Interviewer: A phenylalanine on one of the target's strands sits where the binder's helix and strand come together, so start there. The target is a Crinkler (CRN) family protein from Saprolegniaceae, possibly just one domain: MTSVFHLDKDANQIYLEPNAGGRSVVSEALSMQYMHEVFGADNVVTEMKIHYWNENWKKVDYLCTIAKERIAVSVTRAMKFPNPNAWKSDDAIKLLRKKLNGLVIARAGVCKDQRYTKSILHIWCQTKDIALSIQSAYKFVVEELDIVENVFLVLTIASAEQCIFFDDLSCIAP

The starting design is a 66-residue minibinder: MRAEEAFEELVELAEEARRSSRSEATARRLARRLLRLAIRTRSSGRNFLYVELPISPGFEAILVLR

Structure prediction before any mutation:
Amino acid sequence: MTSVFHLDKDANQIYLEPNAGGRSVVSEALSMQYMHEVFGADNVVTEMKIHYWNENWKKVDYLCTIAKERIAVSVTRAMKFPNPNAWKSDDAIKLLRKKLNGLVIARAGVCKDQRYTKSILHIWCQTKDIALSIQSAYKFVVEELDIVENVFLVLTIASAEQCIFFDDLSCIAP
Amino acid sequence: MRAEEAFEELVELAEEARRSSRSEATARRLARRLLRLAIRTRSSGRNFLYVELPISPGFEAILVLR
């Protein structure tokens, strides 16, 4: 089953703006579209328009507005090739260590005019078992890293949507 | 709002969402309320709230709020 997704204005900005790698553009654009449709997110600030203290600073994928608050969003894909069943609890822990630490660092370096206090880590999960694995590891990693920042976790199980995991542009409507 | 009171509101809303989520439209509405409430408040950090919602076909979500 393969859907064809329509992108509203904000998600389309992410999809169309150039970036150095280009490899995760489908998952990032669909993340913004998902946040818009489900949570009412708007007013996107795309990756290259976020200003940090240093040009090599750790970056989030986009900013948006939810509940009149500026929210930073980082997007990642939780998957295992060639078989999702090879996913182990250590994979969840490693992913969370990297991504949560990155959100802490990014927040510390954003310029004053784009300051935010709350972040979302949005994880596209290949299977429900992967999502539950990450859910189970979250408290452990937050406590291990002594994360005091407000980071919300959104785990979206997208078992039927391979384009998100393999950068297949054919699922995005022209 | 006090952190304990805010978290209790989140828990009550999450339980309502679990009981009332019979349609995608209702699940989306309640998910939006949950996240917006969490954004307006700060939890104590002691308790984690996990909410699984059938937001749309093929895009089930688990929210982890703290």

Designer: That is target F152. The binder's second helix leans on it, while the binder's second strand pairs with the target backbone from L153 to I157. None of these binders has been made or assayed; all structures and binding effects are predictions.

Interviewer: Does E60R improve binding?

Designer: No, it's predicted to be roughly neutral. This second-strand position hydrogen-bonds to target I157 through its backbone, which either residue can do. Arginine adds some packing on I157, without evident benefit. The starting design remains the parent sequence, the best so far.

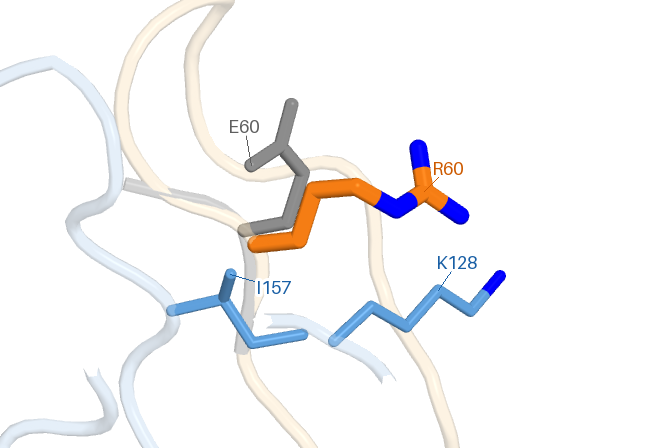
E60R near target K128 and I157, with the old side chain gray, the new one orange and target residues blue. The close-ups each come from a single predicted structure, whose polar contacts are dashed; only those that persist from model to model count as bonds in the text.

Interviewer: Is the R32P+L35M+R42E+L63A mutant a stronger or weaker binder than the parent sequence?

Designer: Weaker in the prediction, with no reliable pose. In the parent, helix residue R32 hydrogen-bonds to the backbone of target E37 and V38, and binder L35 and L63 both rest on target F39. Proline may disrupt the helix and alanine may leave a cavity, but neither can be singled out.

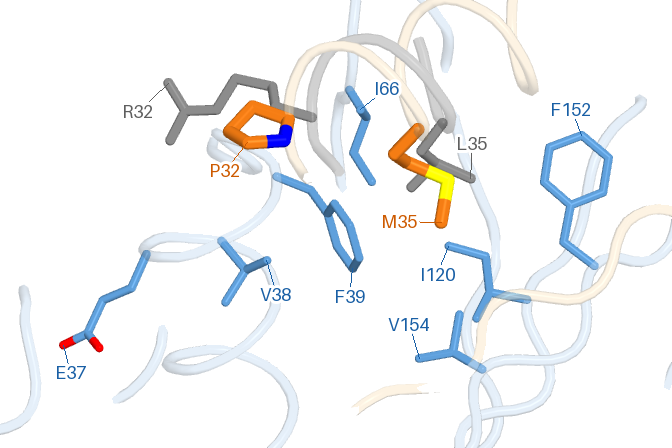
R32P and L35M beside target E37, V38, F39 and F152.

Interviewer: Is R32A alone likely to strengthen binding?

Designer: No, probably neutral. Alanine gives up those hydrogen bonds and only grazes target V38 and F39. Meanwhile binder R36, R40 and T41 pick up hydrogen bonds to the target, which may compensate. R32 stays.

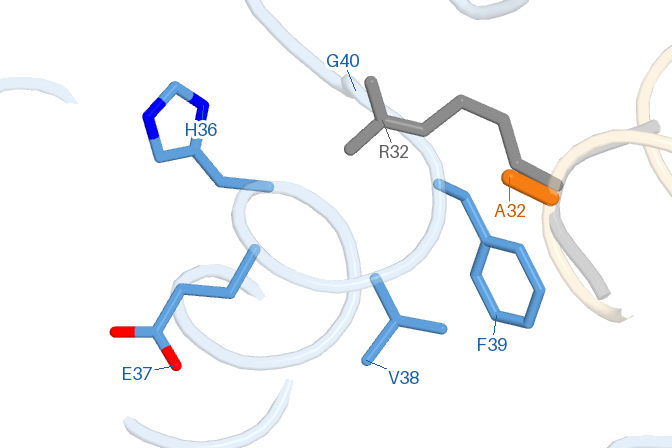
R32A beside target E37, V38 and F39.

Interviewer: Tell me plainly whether L65G helps or harms binding.

Designer: It's predicted to harm it badly. L65, near the end of the second strand, lies against target F152, and the mutant has no dependable pose. Glycine removes a hydrophobic side chain and loosens the backbone, so both packing and strand stability may suffer.

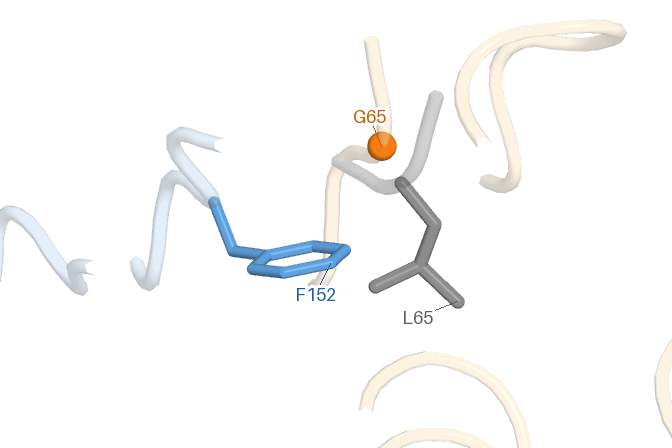
L65G next to target F152.

Interviewer: Does R22L+F48Y improve binding?

Designer: Yes, by the prediction, and it becomes the parent sequence. Loop position 22 has no lasting target contact either way. Y48, also in a loop, still lies on target Y138 and K139 but leaves V142. Elsewhere, binder R66 gains packing on target Y138. A hydroxyl may suit that partly polar surface, though neither replacement is tested alone.

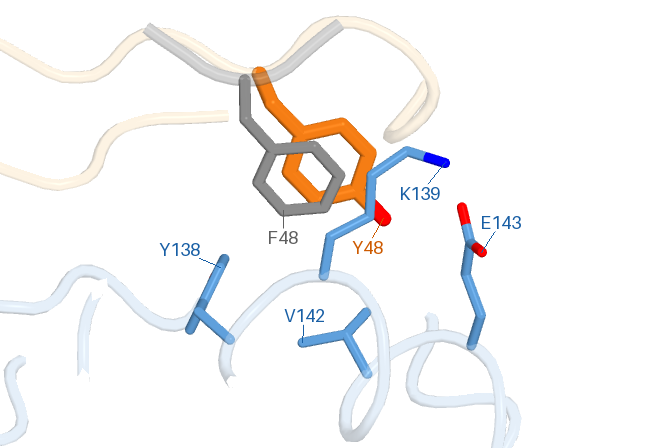
F48Y among target Y138, K139, V142 and E143.

Interviewer: Is the I39Q mutant stronger or weaker?

Designer: Much weaker, as modelled, and it has no convincing pose. I39 reaches from the second helix into a patch formed by target I66, E69, I71 and F152. A polar amide is presumably a poor substitute for isoleucine against so much hydrocarbon.

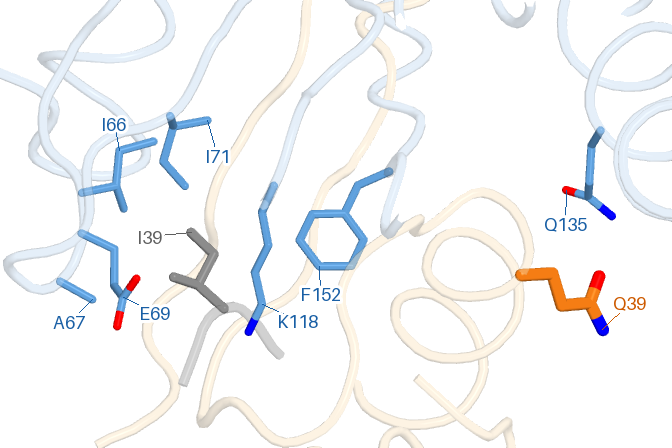
I39Q laid onto the parent's pose, near target I66, I71 and F152.

Interviewer: Is G58H likely to strengthen binding?

Designer: Yes, likely, and it's carried forward. Glycine, in the loop before the second strand, hardly reaches the target. Histidine hydrogen-bonds to target S3 and E161 and packs on F5, while neighbouring binder F59 gains target Y34 and I164. A ring with polar nitrogens seems well matched to this mixed aromatic and polar corner.

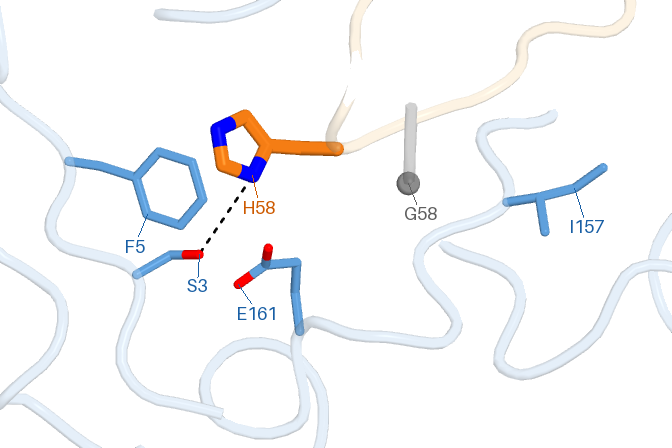
G58H with target S3, F5, I157 and E161.

Interviewer: Does R42S help or harm?

Designer: Neither, really, in the prediction. Neither side chain at this loop position holds on to the target. Binder L65 loses its contact with target F152 at no clear cost, which suggests that L65G disturbs more than that contact. The parent sequence is unchanged.

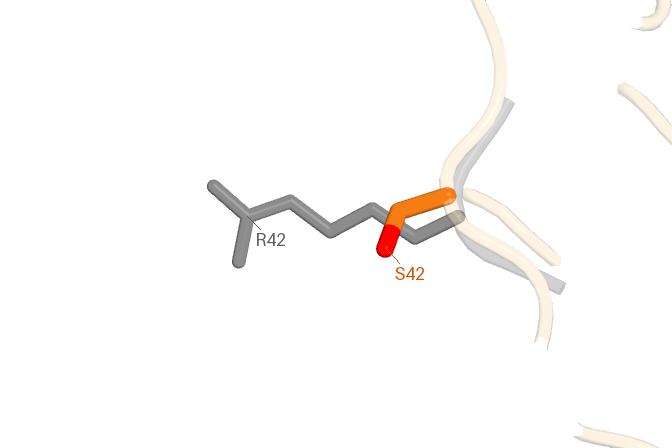
R42S, with no target residue close enough to draw.

Interviewer: Does Y50I improve binding?

Designer: No, it's computed to be about neutral, so it isn't adopted. Both residues pack on target Q135 from the first strand. That contact apparently needs neither a ring nor a hydroxyl.

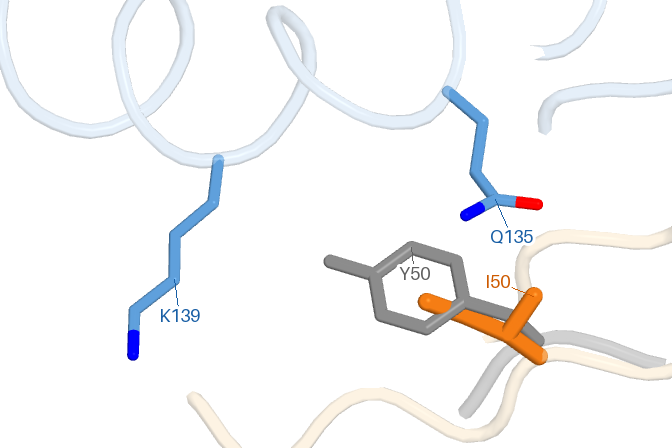
Y50I beside target Q135 and K139.

Interviewer: Is A31V+Y48F stronger or weaker than the parent sequence?

Designer: Far weaker by prediction, with no trustworthy pose. In the parent, helix residue A31 just brushes target V38 and F39, and Y48 rests on target Y138 and K139. The starting design accommodates F48, so I suspect valine, which is bulkier and less suited to helices. The pair doesn't isolate it, though.

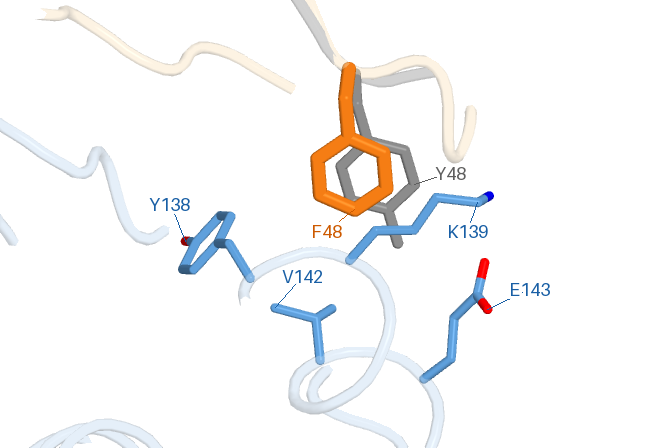
Y48F among target Y138, K139, V142 and E143.

Interviewer: Is R42S+S44R+Y50I+E60R likely to strengthen binding?

Designer: Yes, likely, and it's the new parent sequence. Loop positions 42 and 44 stay clear of the target, and I50 retains target Q135. R60 keeps its contacts with target I157 but forfeits the salt bridge that E60 makes to target K128 in the parent. The contacts don't explain the gain. Only S44R hasn't appeared alone, but the combination could be responsible.

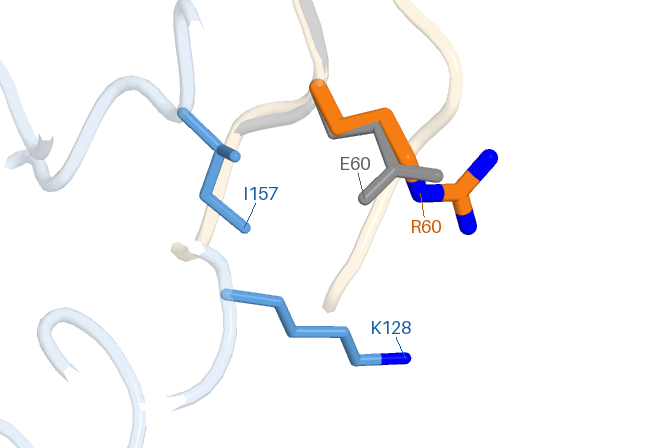
E60R beside target K128 and I157.

Interviewer: Tell me whether L30Y helps or harms.

Designer: It helps, according to the prediction, and it's kept. Neither residue at this second-helix position makes steady contact with the target. Binder F59 gains packing on target E161, and binder I39 loses a backbone hydrogen bond to target K118. The effect may be indirect, through the binder's own packing.

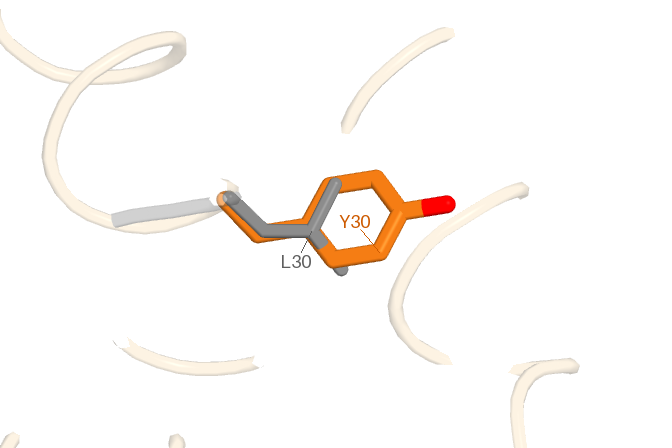
L30Y, with no target residue near enough to show.

Interviewer: Does R32A improve binding in this parent sequence?

Designer: No, it's predicted to make binding much worse. Here R32 packs on target V38 and F39, which alanine scarcely reaches. Binder I39 regains its bond to target K118, but the new bonds from binder R36, R40 and T41 seen earlier aren't gained this time. The cost of losing arginine seems to depend on the surrounding sequence.

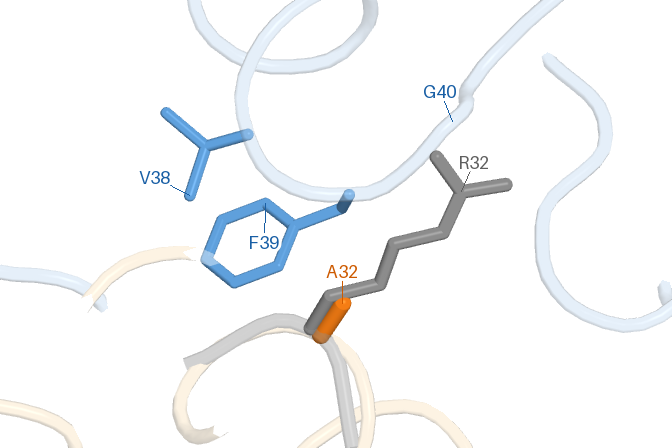
R32A near target V38, F39 and G40.

Interviewer: Is the R36Y mutant stronger or weaker?

Designer: Neither, it's modelled about on par. Like arginine, tyrosine reaches from the second helix to hydrogen-bond with the backbone of target F39 and pack on A67. It adds target I66, while binder L63 loses target F39, perhaps an even trade. R36 stays.

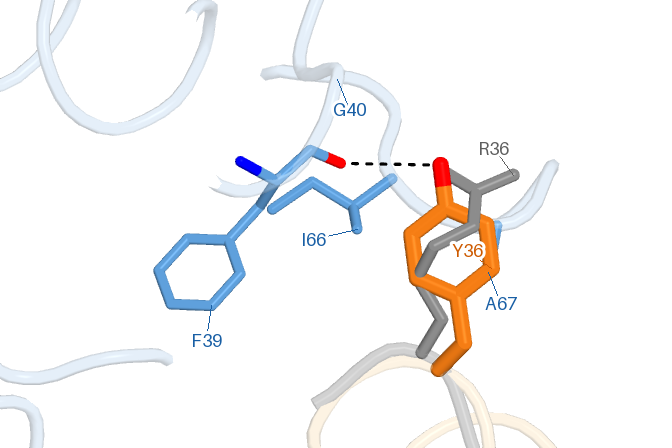
R36Y with target F39, G40, I66 and A67.

Interviewer: Is R32Y+A38G+F59N+A61V likely to strengthen binding?

Designer: No, it probably weakens it greatly, and no pose is credible. In the parent, binder F59 nestles among target F5, Y34, W124 and I164, binder A38 touches target F152, and binder R32 covers target V38 and F39. Asparagine would suit that hydrophobic pocket poorly, and glycine could loosen the helix, but the blame can't be divided.

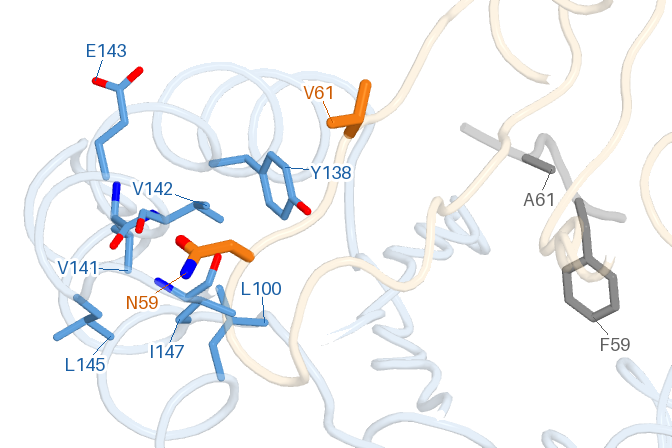
F59N and A61V laid onto the parent's pose, with target Y138, V141, V142 and I147 among the residues drawn.

Interviewer: Does F7Y+E12A+R33E+R40K help or harm?

Designer: It's predicted to help, and becomes the parent sequence. Positions 7 and 12, in the first helix, and 33, in the second, don't engage the target. K40 gives up the packing of R40 on target A67, while binder I39 gains A67 and binder L35 gains target I66. The helix may settle more snugly, though no single replacement can be credited.

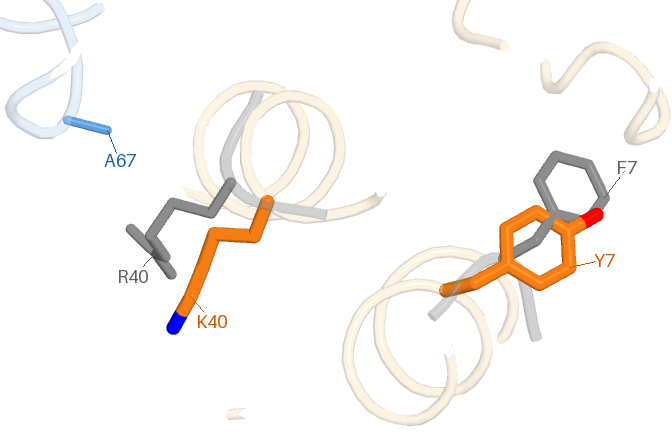
R40K and F7Y, with target A67.

Interviewer: Does Y48W+F59L improve binding?

Designer: No, the prediction is roughly neutral, so neither is kept. W48 adds target V142 to Y138 and K139. L59 retains target Y34, T156 and A158 but loses F5, W124 and I164, and binder H58 slips off target S3 and F5. Either the changes offset each other or a smaller hydrophobic residue suffices at 59.

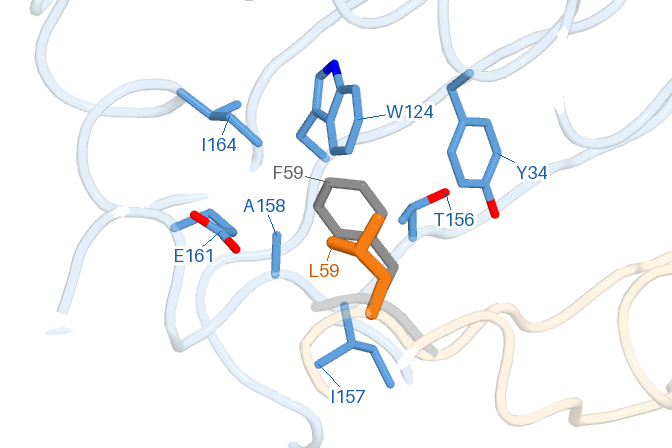
F59L among target Y34, W124, T156, A158 and I164.

Interviewer: Is R32A+I55V stronger or weaker than the parent sequence?

Designer: Weaker, as computed. Alanine loses the hydrogen bonds of R32 to the backbone of target E37 and V38, and most of its contact with F39. V55, on the first strand, keeps target Y34 and adds V38. R32A is the likelier cause, though it isn't isolated here.

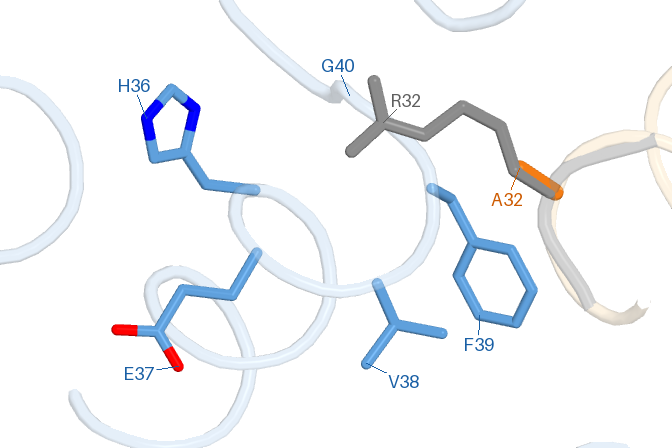
R32A beside target H36, E37, V38 and F39.

Interviewer: Which design comes out best overall?

Designer: The one that combines R22L+F48Y, G58H, R42S+S44R+Y50I+E60R, L30Y and F7Y+E12A+R33E+R40K. Its modelled interface is confident, and it's predicted to bind far better than the start: MRAEEAYEELVALAEEARRSSLSEATARRYARELLRLAIKTSSRGRNYLIVELPISPHFRAILVLR

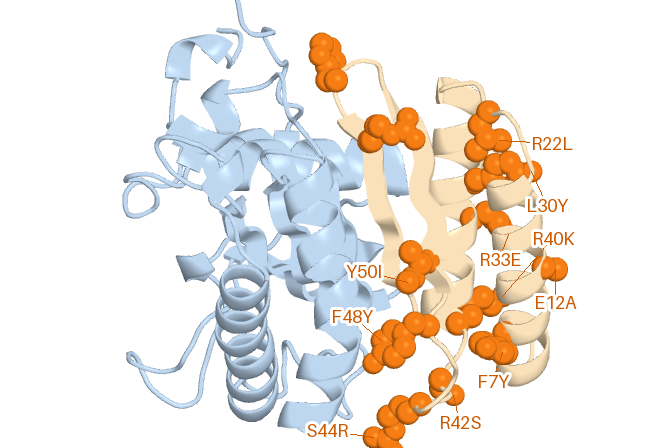
The final complex, with the target pale blue, the binder pale orange and side chains that differ from the start as orange spheres.

Interviewer: So what does this target want from a binder?

Designer: The predictions favor a strand whose backbone at binder positions 60, 62 and 64 pairs with target I157, L155 and L153. Beside it, they favor hydrophobic cover for target F39, I66 and F152 from binder L35, A38, I39, L63 and L65. At one end, histidine at 58 meets target S3, F5 and E161, next to a hydrophobic residue at 59, preferably left as phenylalanine. An aromatic residue at 48 lies on target Y138 and K139, and arginine at 32 reaches the end of the target helix carrying E37 and V38.

Binder positions 36, 42, 50 and 60 accept the alternatives tried. The predictions argue against glutamine at 39, glycine at 65 and, in the later designs, alanine at 32. Proline at 32, valine at 31 and asparagine at 59 are suspect too, though each appears only alongside other replacements.